# A nanobody on the helical face of a four helix bundle protein

The binder covers a helical surface of a four helix bundle protein from Bacteria candidate phyla. Glycines in the middle of this surface leave room between aromatic and aliphatic side chains, and acidic residues lie around them.

Target sequence: MRNPLGYKVLRTYQQGEEIYDLVKRFTSTHLHLMSDSRLIGHMDDSARSIPRNIAEGYGRNNTKQYYEFLGFSFGSLLELLEDSLELEKDIKGGRRKTKDDNGALKELSIIIKLCFGEKTMLTNQMDRIEKMVWEQGLMSQNQKLAKIMEENKRKNEQFDKWLKTIVRK

Starting nanobody: QVQLVETGGGLVQAGGSLRLSCATSGFTLRRSNQGWYRQAPGKERELVASIVITGKLIYADSVKGRFTISRDNAKNTISLEMNSLKPDDTAVYYCNIYNFGRGSSDNWGQGTQVTVSS

Computed backbone of the complex, before any changes:
């Protein structure tokens, strides 16, 4: 609750917002047929969900819930990437015409590159958090109370360091 | 409607092998985490193996080198090959899909009993 807008400094969030802005511009500019309305909706919704799920997960104090929201962001990214690649293939292959195929392909190329970059960054972020979730789930059984008290102190320090790792770099 | 159905459980002697299979319908496996969990009497449910949405495979330390998780997207099945079984592997085994696409998020099968006799 203390920094509800801290997600705005995350590189995955910032690039997710850039992808969304580019997709909105692309779909409004290049997908103009009435038969495109479903594809427009799918691409815009998928793109919107990438940064939205990062922001939702960031607000969670539960590490497992944060991981799950990053998974939803990743799933939306895959959906957008699949749509973008299929659309690129269809335009290049002549199955689909636009008013400006060269412009559409140029914008799609940028969107696809950013999606691959986002995929790499989300994978790295999820891997770090996944390790934390797995260790919490495996460790639980035997010893405890003194370790819980020390861990509360270390959790505060580790959380601050982990946030700096996500924000920096 | 979405469904997960486990098969392949049963009774086996220590050192033996079993292959569990989870038939899935109504899911896009590429947009989910798939996993096998187990629960022995009096114990909490624990992760055995998982295929996460990034493609990474995760195994509990107690099963590494003995168990293999795999997925067949064409058949919509998730499998767990269990080798060198020990009495401590005795549990009800559950298939799980955590779906990051549209539809229900956390989905569990009914479970299949695996019993390893000494």
């Amino acid at each position: 609750m203390r920094n509800p807008l801290g997600y705005k400094v995350l590189r995955t969030y910032q690039q997710g917002e850039e992808i969304y802005d580019l997709v909105k511009r692309f779909t409004s500019t290049h997908l103009h047929l009435m038969s495109d309305s479903r594809l427009i909706g799918h691409m815009d919704d998928s793109a919107r969900s990438i940064p939205r799920n990062i922001a939702e997960g960031y607000g969670r104090n539960n590490t497992k819930q944060y991981y799950e929201f990053l998974g939803f962001s990743f799933g939306s990214l895959l959906e957008l990437l699949e749509d973008s690649l299929e659309l690129e293939k269809d335009i290049k292959g002549g199955r689909r015409k636009t008013k400006d195929d060269n412009g559409a392909l140029k914008e799609l190329s940028i969107i696809i590159k950013l999606c691959f970059g986002e995929k790499t960054m989300l994978t790295n972020q999820m891997d770090r958090i996944e390790k934390m979730v797995w260790e919490q789930g495996l460790m639980s059984q035997n010893q405890k109370l003194a370790k819980i008290m020390e861990e509360n102190k270390r959790k505060n320090e580790q959380f601050d360091k982990w946030l700096k790792t996500i924000v920096r770099k | 409607q979405v469904q997960l159905v486990e098969t392949g459980g049963g009774l086996v002697q220590a050192g033996g092998s079993l292959r569990l299979s989870c038939a899935t319908s109504g899911f896009t496996l590429r947009r989910s985490n798939q996993g096998w969990y187990r629960q022995a009497p009096g114990k909490e449910r624990e992760l055995v193996a998982s295929i996460v949405i990034t493609g990474k495979l995760i195994y509990a330390d107690s099963v590494k080198g003995r168990f293999t998780i795999s997925r067949d997207n064409a058949k919509n099945t998730i499998s767990l090959e269990m080798n060198s079984l020990k009495p401590d592997d005795t549990a009800v085994y559950y298939c799980n899909i955590y779906n990051f696409g549209r539809g229900s998020s956390d989905n569990w099968g009914q479970g299949t009993q695996v019993t390893v006799s000494s």

Numbering runs sequentially along each chain and follows no antibody scheme. All structures and binding effects described here are computed, not measured.

At the start, binder I53 and T54 in CDR2 cover a central patch formed by target F74, L78, T123 and M126, while I58 rests on target E130. In CDR3, F100 lies across target E68, G71 and F72, and Y98 packs and hydrogen-bonds with E68. In CDR1, N33 hydrogen-bonds to target Y67, and R31 runs along target E79 to form a salt bridge with E82.

Each design mutates the binder and is compared with the baseline, the best design so far. Mutations carry forward only when their design becomes the baseline.

## CDR2 and CDR3 over the central patch

Design 1 combines I53->V, Y98->I and S105->R and is a much poorer predicted binder. It has no reliable pose, so only the old contacts offer clues. Valine probably covers target F74, L78 and M126 less fully, and isoleucine cannot repeat tyrosine's hydrogen bond to target E68. Binder S105 only grazes target F72.

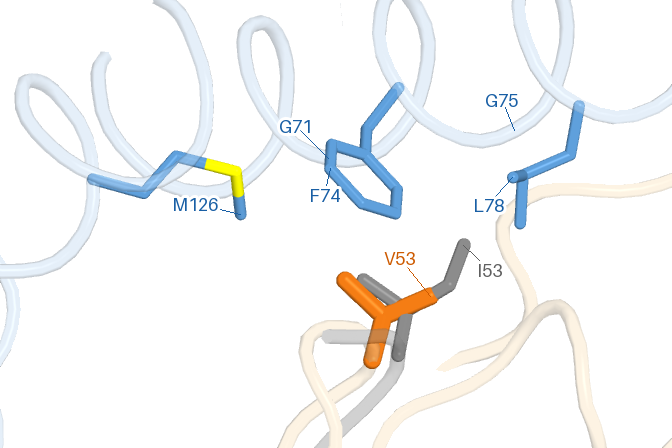
I53->V beside target G71, F74, G75, L78 and M126, with the old side chain gray, the new one orange and target residues blue. Each close-up shows one of several predicted models, with close polar atoms joined by dashes; the description keeps to bonds found in a majority of the models.

With V52->M, Y98->I and G101->I, design 2 is a far poorer predicted binder. Its placement is uncertain. The hydroxyl that serves target E68 is again missing, and bulkier side chains may not fit where binder V52 skims target Y67 and E130, or where G101 skims target F72.

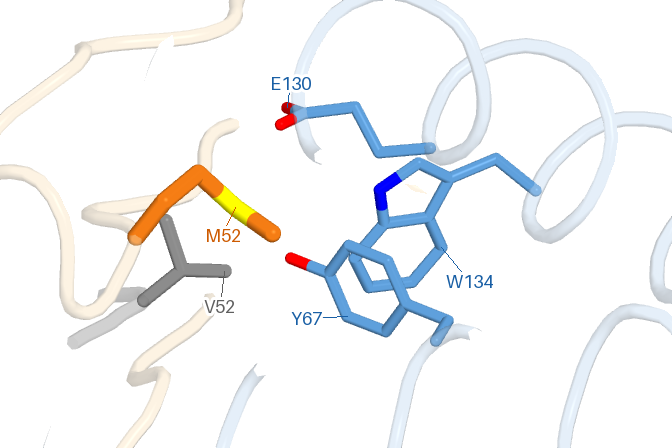
V52->M with target Y67, E130 and W134.

## CDR1 and the edges of the interface

Design 3 carries L29->S, R31->N and V52->T and is a poorer predicted binder. The shorter, neutral N31 hydrogen-bonds to target E79 but gives up the salt bridge to E82. The binder also moves, pulling its Y98 off target E68. These losses may explain the result, since position 29 stays off the target and position 52 stays marginal.

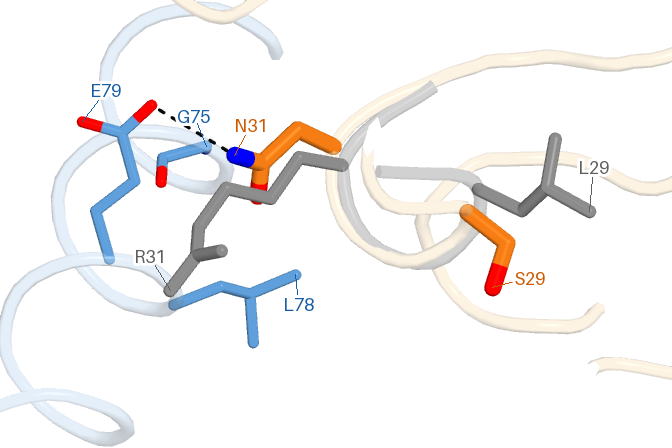
R31->N and L29->S with target G75, L78 and E79, the old binder overlaid on the new pose.

Q34->M, G101->S and D106->N make design 4 a poorer predicted binder. Binder positions 34 and 106 have no lasting contact before or after. S101 brushes target F72 as glycine does, and binder S104 now packs against that ring. The contacts do not explain the decline.

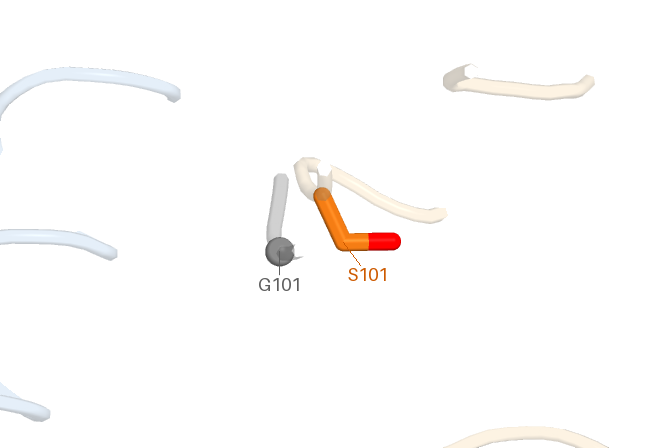
A close-up of G101->S.

Design 5, with N33->I, I58->L and Y59->L, is a much poorer predicted binder. No dependable pose emerges. Isoleucine cannot replace the hydrogen bond from N33 to target Y67, which is one plausible cause. Leucine also reshapes the side chain resting on target E130, while the replaced Y59 has only a glancing contact with target W134.

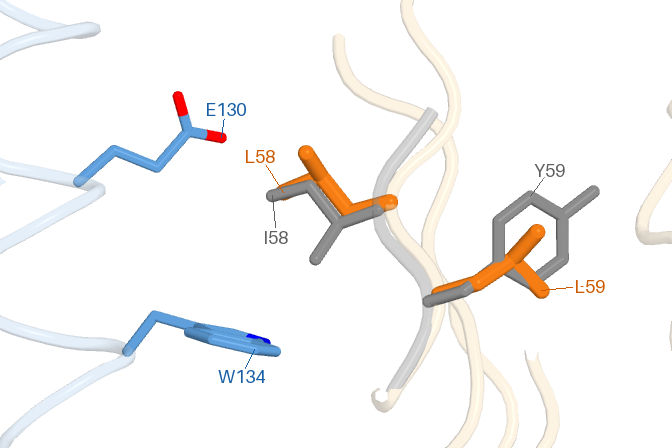
I58->L and Y59->L with target E130 and W134, overlaid on the earlier pose.

Design 6 introduces R31->L, V52->T and I58->F and is a much better predicted binder, so it becomes the baseline. L31 gives up the salt bridge to target E82 and packs against G75, L78 and E79, where a nonpolar side chain suits the space over a glycine. F58 extends the old contact with target E130 to K131 and W134. In the adjusted pose, binder T52 and T54 both pack and hydrogen-bond with target E130, and binder S50 meets target W134.

Broader packing and new hydrogen bonds probably share the credit. V52->T also appears in design 3 without bonding to E130, so its role seems to depend on the accompanying mutations.

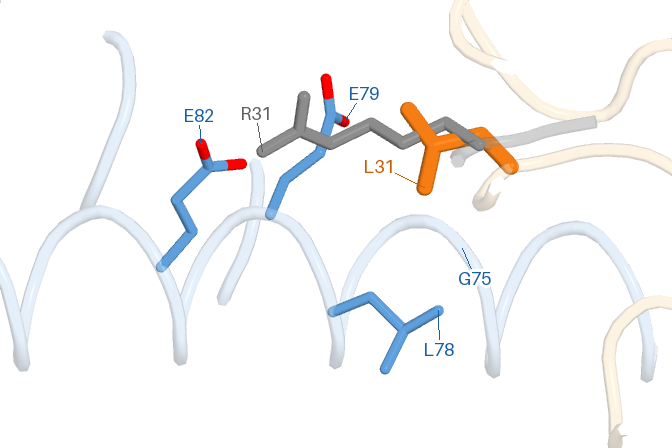
R31->L with target G75, L78, E79 and E82.

Adding F58->R, N99->D and G101->K gives design 7, a better predicted binder and the next baseline. R58 still lies against target W134 and forms a salt bridge with E130, although the packing on K131 goes. K101 reaches target E79 for a salt bridge where glycine makes no stable contact, and D99 loses a faint touch on target F72. As the pose moves, binder T54 gains a hydrogen bond to target D127, while binder S50 and T52 lose their hold on W134 and E130. Matching positive side chains to the acidic rim appears to outweigh those losses.

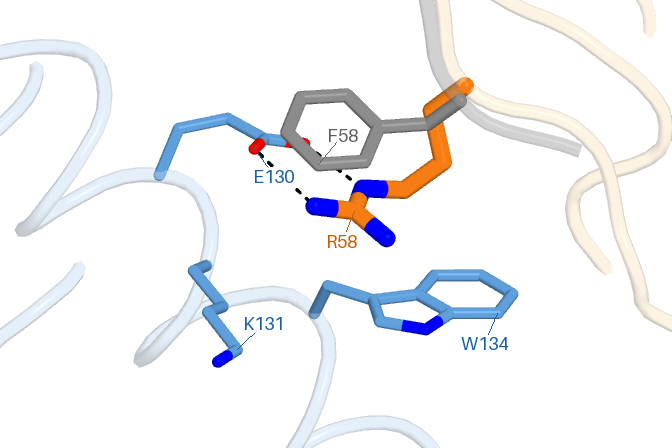
F58->R with target E130, K131 and W134.

## The surface around target E68 and F72

Design 8 has R58->Q, Y98->L and F100->Y and is a far poorer predicted binder. Neutral Q58 keeps target W134 but loses the salt bridge to E130. Neither L98 nor Y100 retains the packing on target E68, though Y100 still covers G71 and F72. The binder shifts, and its hydrogen bonds from N33 to target Y67 and from T54 to target D127 break. The losses are too widespread to assign to one mutation.

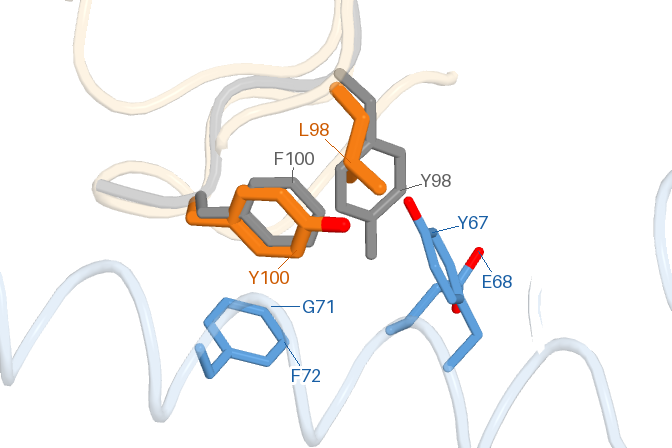
F100->Y and Y98->L with target Y67, E68, G71 and F72.

N33->F, I53->V and F100->L leave design 9 a much poorer predicted binder. It cannot be placed with confidence. The mutations remove the amide that bonds to target Y67, shorten the side chain on target F74 and take away the flat ring over target G71 and F72. Any of these could matter.

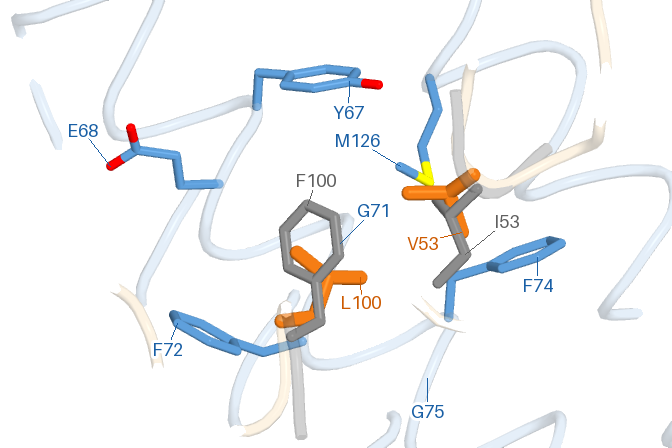
F100->L and I53->V with target Y67, E68, G71, F72, F74, G75 and M126, overlaid on the earlier pose.

Design 10 brings I53->T, Y98->V and S104->M and is a far poorer predicted binder. T53 still touches target F74, and M104 adds target E68 to the contact serine has with F72. However, V98 no longer reaches E68, and the altered pose separates binder L31 from target E79. Methionine's extra packing apparently cannot offset those losses and a more polar side chain on the central patch.

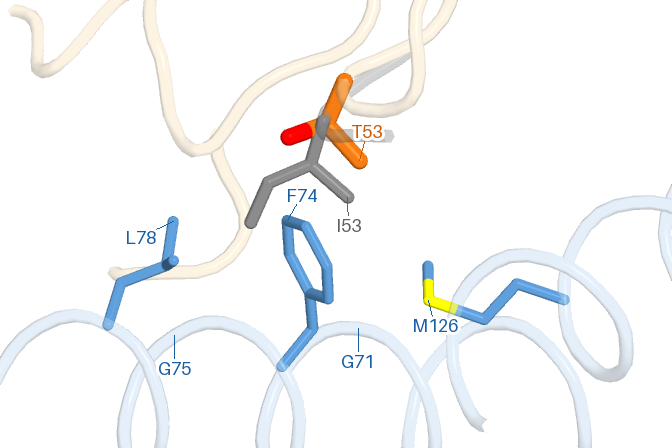
I53->T with target G71, F74, G75, L78 and M126.

With L57->I, Y98->R and S104->G, design 11 is a better predicted binder and takes over as the baseline. Where tyrosine by now only packs against target E68, R98 adds a salt bridge to it and also lies on F72. Arginine offers reach and charge that isoleucine, leucine and valine lack here. G104 mostly withdraws from target F72, perhaps making room, and position 57 stays out of contact. Elsewhere in CDR3, R102 gains a salt bridge to target D45 while K101 loses its own to target E79.

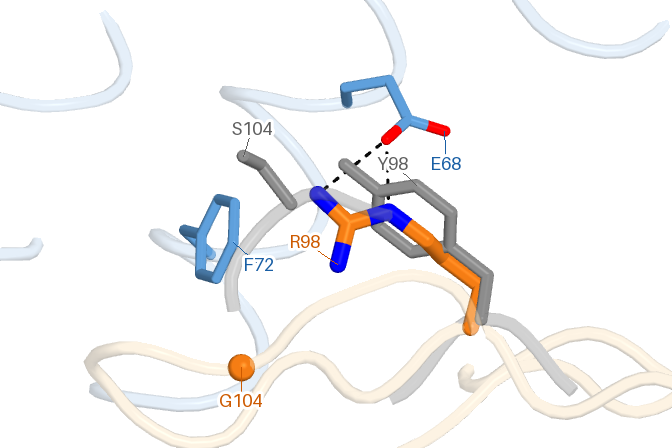
Y98->R and S104->G with target E68 and F72.

## The patch at target F74 and its polar surroundings

Design 12 combines R30->M, I53->E and Y59->G and is a much poorer predicted binder. Its pose is unresolved. Glutamate would put a charge against nonpolar target F74 and L78, a likely penalty. Methionine also cannot keep the salt bridge that the baseline's R30 makes with target E82, while Y59 has little contact with target W134 to lose.

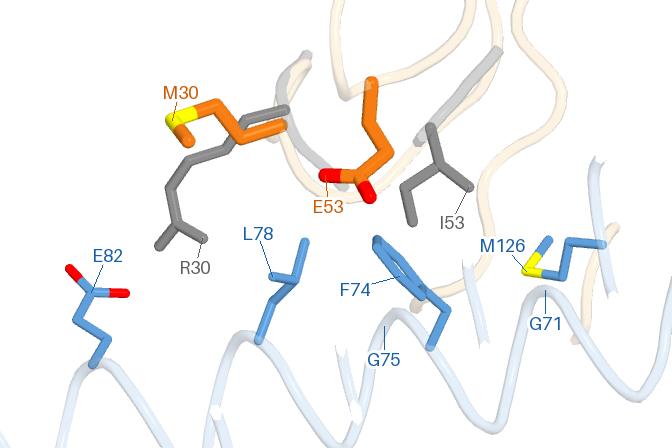
I53->E and R30->M with target G71, F74, G75, L78, E82 and M126, overlaid on the earlier pose.

I53->N, R58->K and D99->L make design 13 a far poorer predicted binder. It too lacks a trustworthy pose. Asparagine is close to isoleucine in size, but its amide seems ill suited to target F74 and L78. Lysine keeps the charge at 58 yet may not match arginine's fit on target E130 and W134. The replaced D99 only skims target F72.

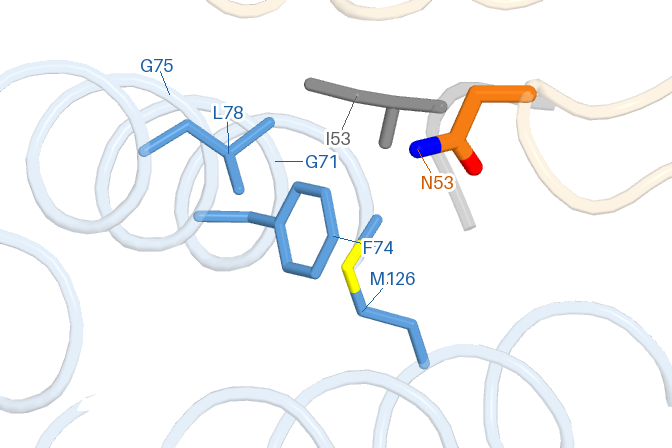
I53->N with target G71, F74, G75, L78 and M126.

Design 14, carrying N33->D, T54->V and R98->K, is a poorer predicted binder. D33 keeps the hydrogen bond to target Y67 and adds packing there. V54 still covers target F74, T123 and M126 but has no hydroxyl for D127. K98 holds the salt bridge to target E68, but leaves F72 and sits near the like charge of target K64.

Other contacts rearrange: binder I53 trades target L78 for M126, K101 regains target E79, R58 stops packing on target E130, and R102 releases target D45. The missing hydroxyl and the charge repulsion are plausible costs, though neither is isolated.

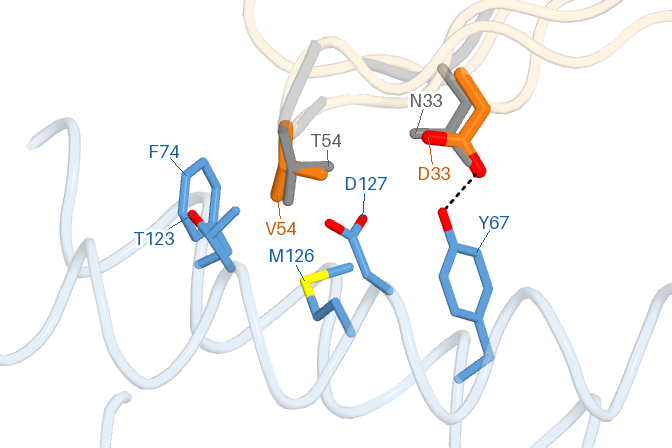
T54->V and N33->D with target Y67, F74, T123, M126 and D127.

Design 15 introduces T52->E, R58->N and F100->L and is a much poorer predicted binder. No clear binding mode is found. An acid now sits at a position near target E130 just as the arginine that pairs with E130 disappears, so repulsion is possible. Leucine also replaces the ring spanning target E68, G71 and F72.

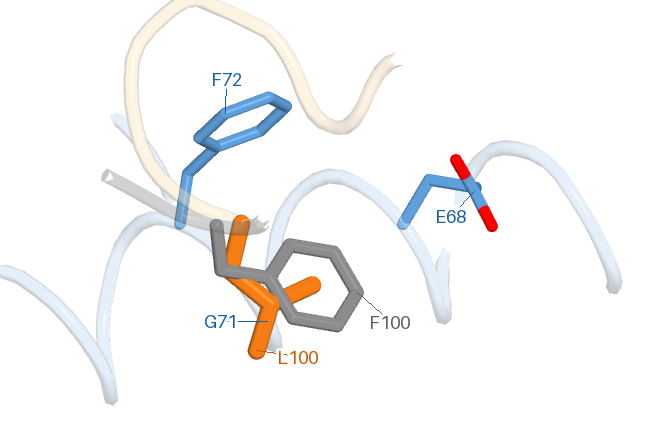
F100->L with target E68, G71 and F72, overlaid on the earlier pose.

## CDR2 and the outer contacts at target D45 and E82

With I53->F, R58->Y and R102->S, design 16 is a far poorer predicted binder. The pose changes and none of the new side chains holds a steady contact, so their predecessors' interactions with target F74, L78, E130, W134 and D45 are gone. Binder L31 also leaves target E79, and T54 leaves target F74 and M126. Phenylalanine may be too bulky for the space isoleucine fills.

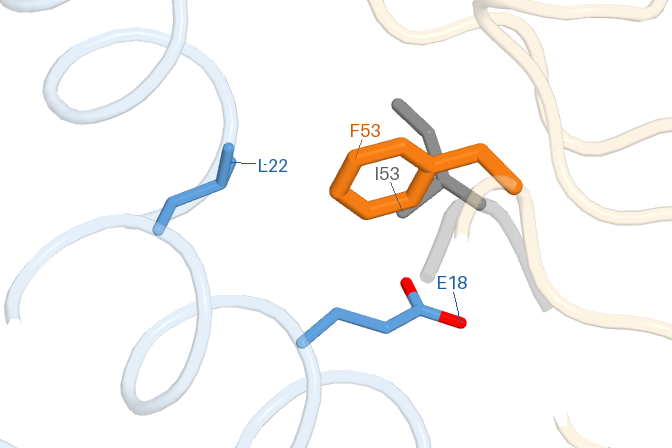
I53->F with target E18 and L22, the old binder overlaid on the new pose.

Design 17 has R30->V, D99->S and R102->G and is a comparable predicted binder, so the baseline stays. The salt bridges to target E82 and D45 vanish. V30 only grazes target L78, S99 and G102 only graze target F72, and binder R98 stops packing on F72. The unchanged outcome suggests that these outer salt bridges add little, perhaps because water competes for them, although the mutations could offset one another.

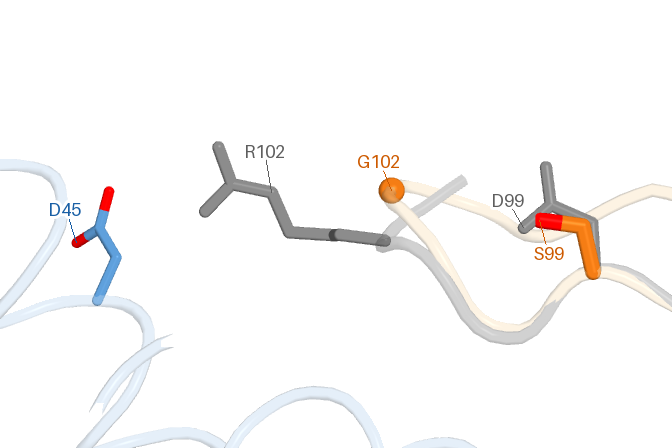
R102->G and D99->S with target D45.

I53->F, R58->D and R102->T make design 18 a much poorer predicted binder. Its position on the target is uncertain. Phenylalanine may again crowd target F74 and L78, and aspartate would face target E130 with a like charge. Since design 17 tolerates losing R102, the CDR2 mutations are the likelier causes.

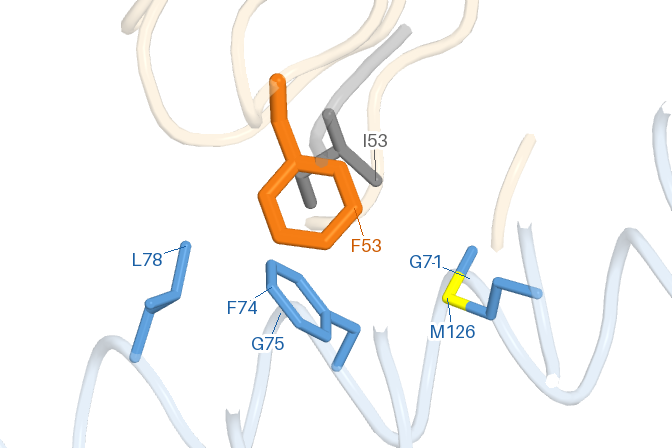
I53->F with target G71, F74, G75, L78 and M126, overlaid on the earlier pose.

## The whole interface

Design 11 is the best overall, a much better predicted binder than the start, with a confidently modelled interface. It carries R31->L, V52->T, L57->I, I58->R, Y98->R, N99->D, G101->K and S104->G. Its contacts also include framework L47 against target W134 and CDR2 K56 against target D127.

Final sequence: QVQLVETGGGLVQAGGSLRLSCATSGFTLRLSNQGWYRQAPGKERELVASITITGKIRYADSVKGRFTISRDNAKNTISLEMNSLKPDDTAVYYCNIRDFKRGGSDNWGQGTQVTVSS

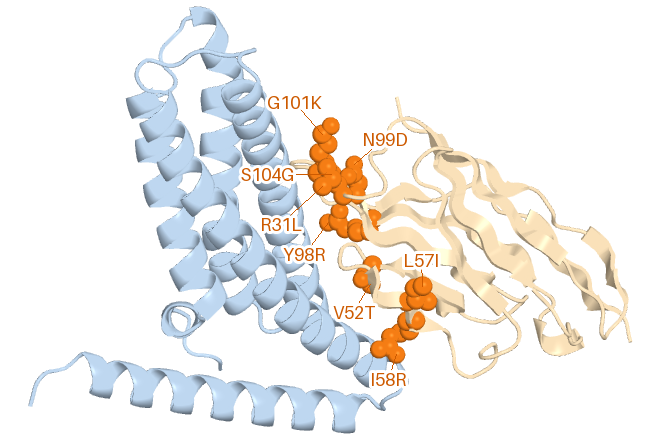
The final complex, with the target pale blue, the binder pale orange and side chains that differ from the start as orange spheres.

The predictions favor closely fitted nonpolar side chains in the middle of this surface: binder I53 on target F74 and L78, L31 on target L78 and E79, and F100 over target G71 and F72. Beside them they favor small hydrogen-bonding residues, with N33 serving target Y67 and T54 combining packing with a bond to target D127. At the acidic rim they favor arginines that both pair with an acid and lie on an aromatic ring: R58 at target E130 and W134, and R98 at target E68 and F72. The outer salt bridges from binder R30 and R102 look dispensable.

Because every design changes several residues, the preference at any one position is an inference. With that limit, the predictions argue against smaller, polar or aromatic replacements for binder I53, leucine or tyrosine at 100, hydrophobic residues at 33, aliphatic residues at 98, and giving up arginine at 58 or 98, even for lysine.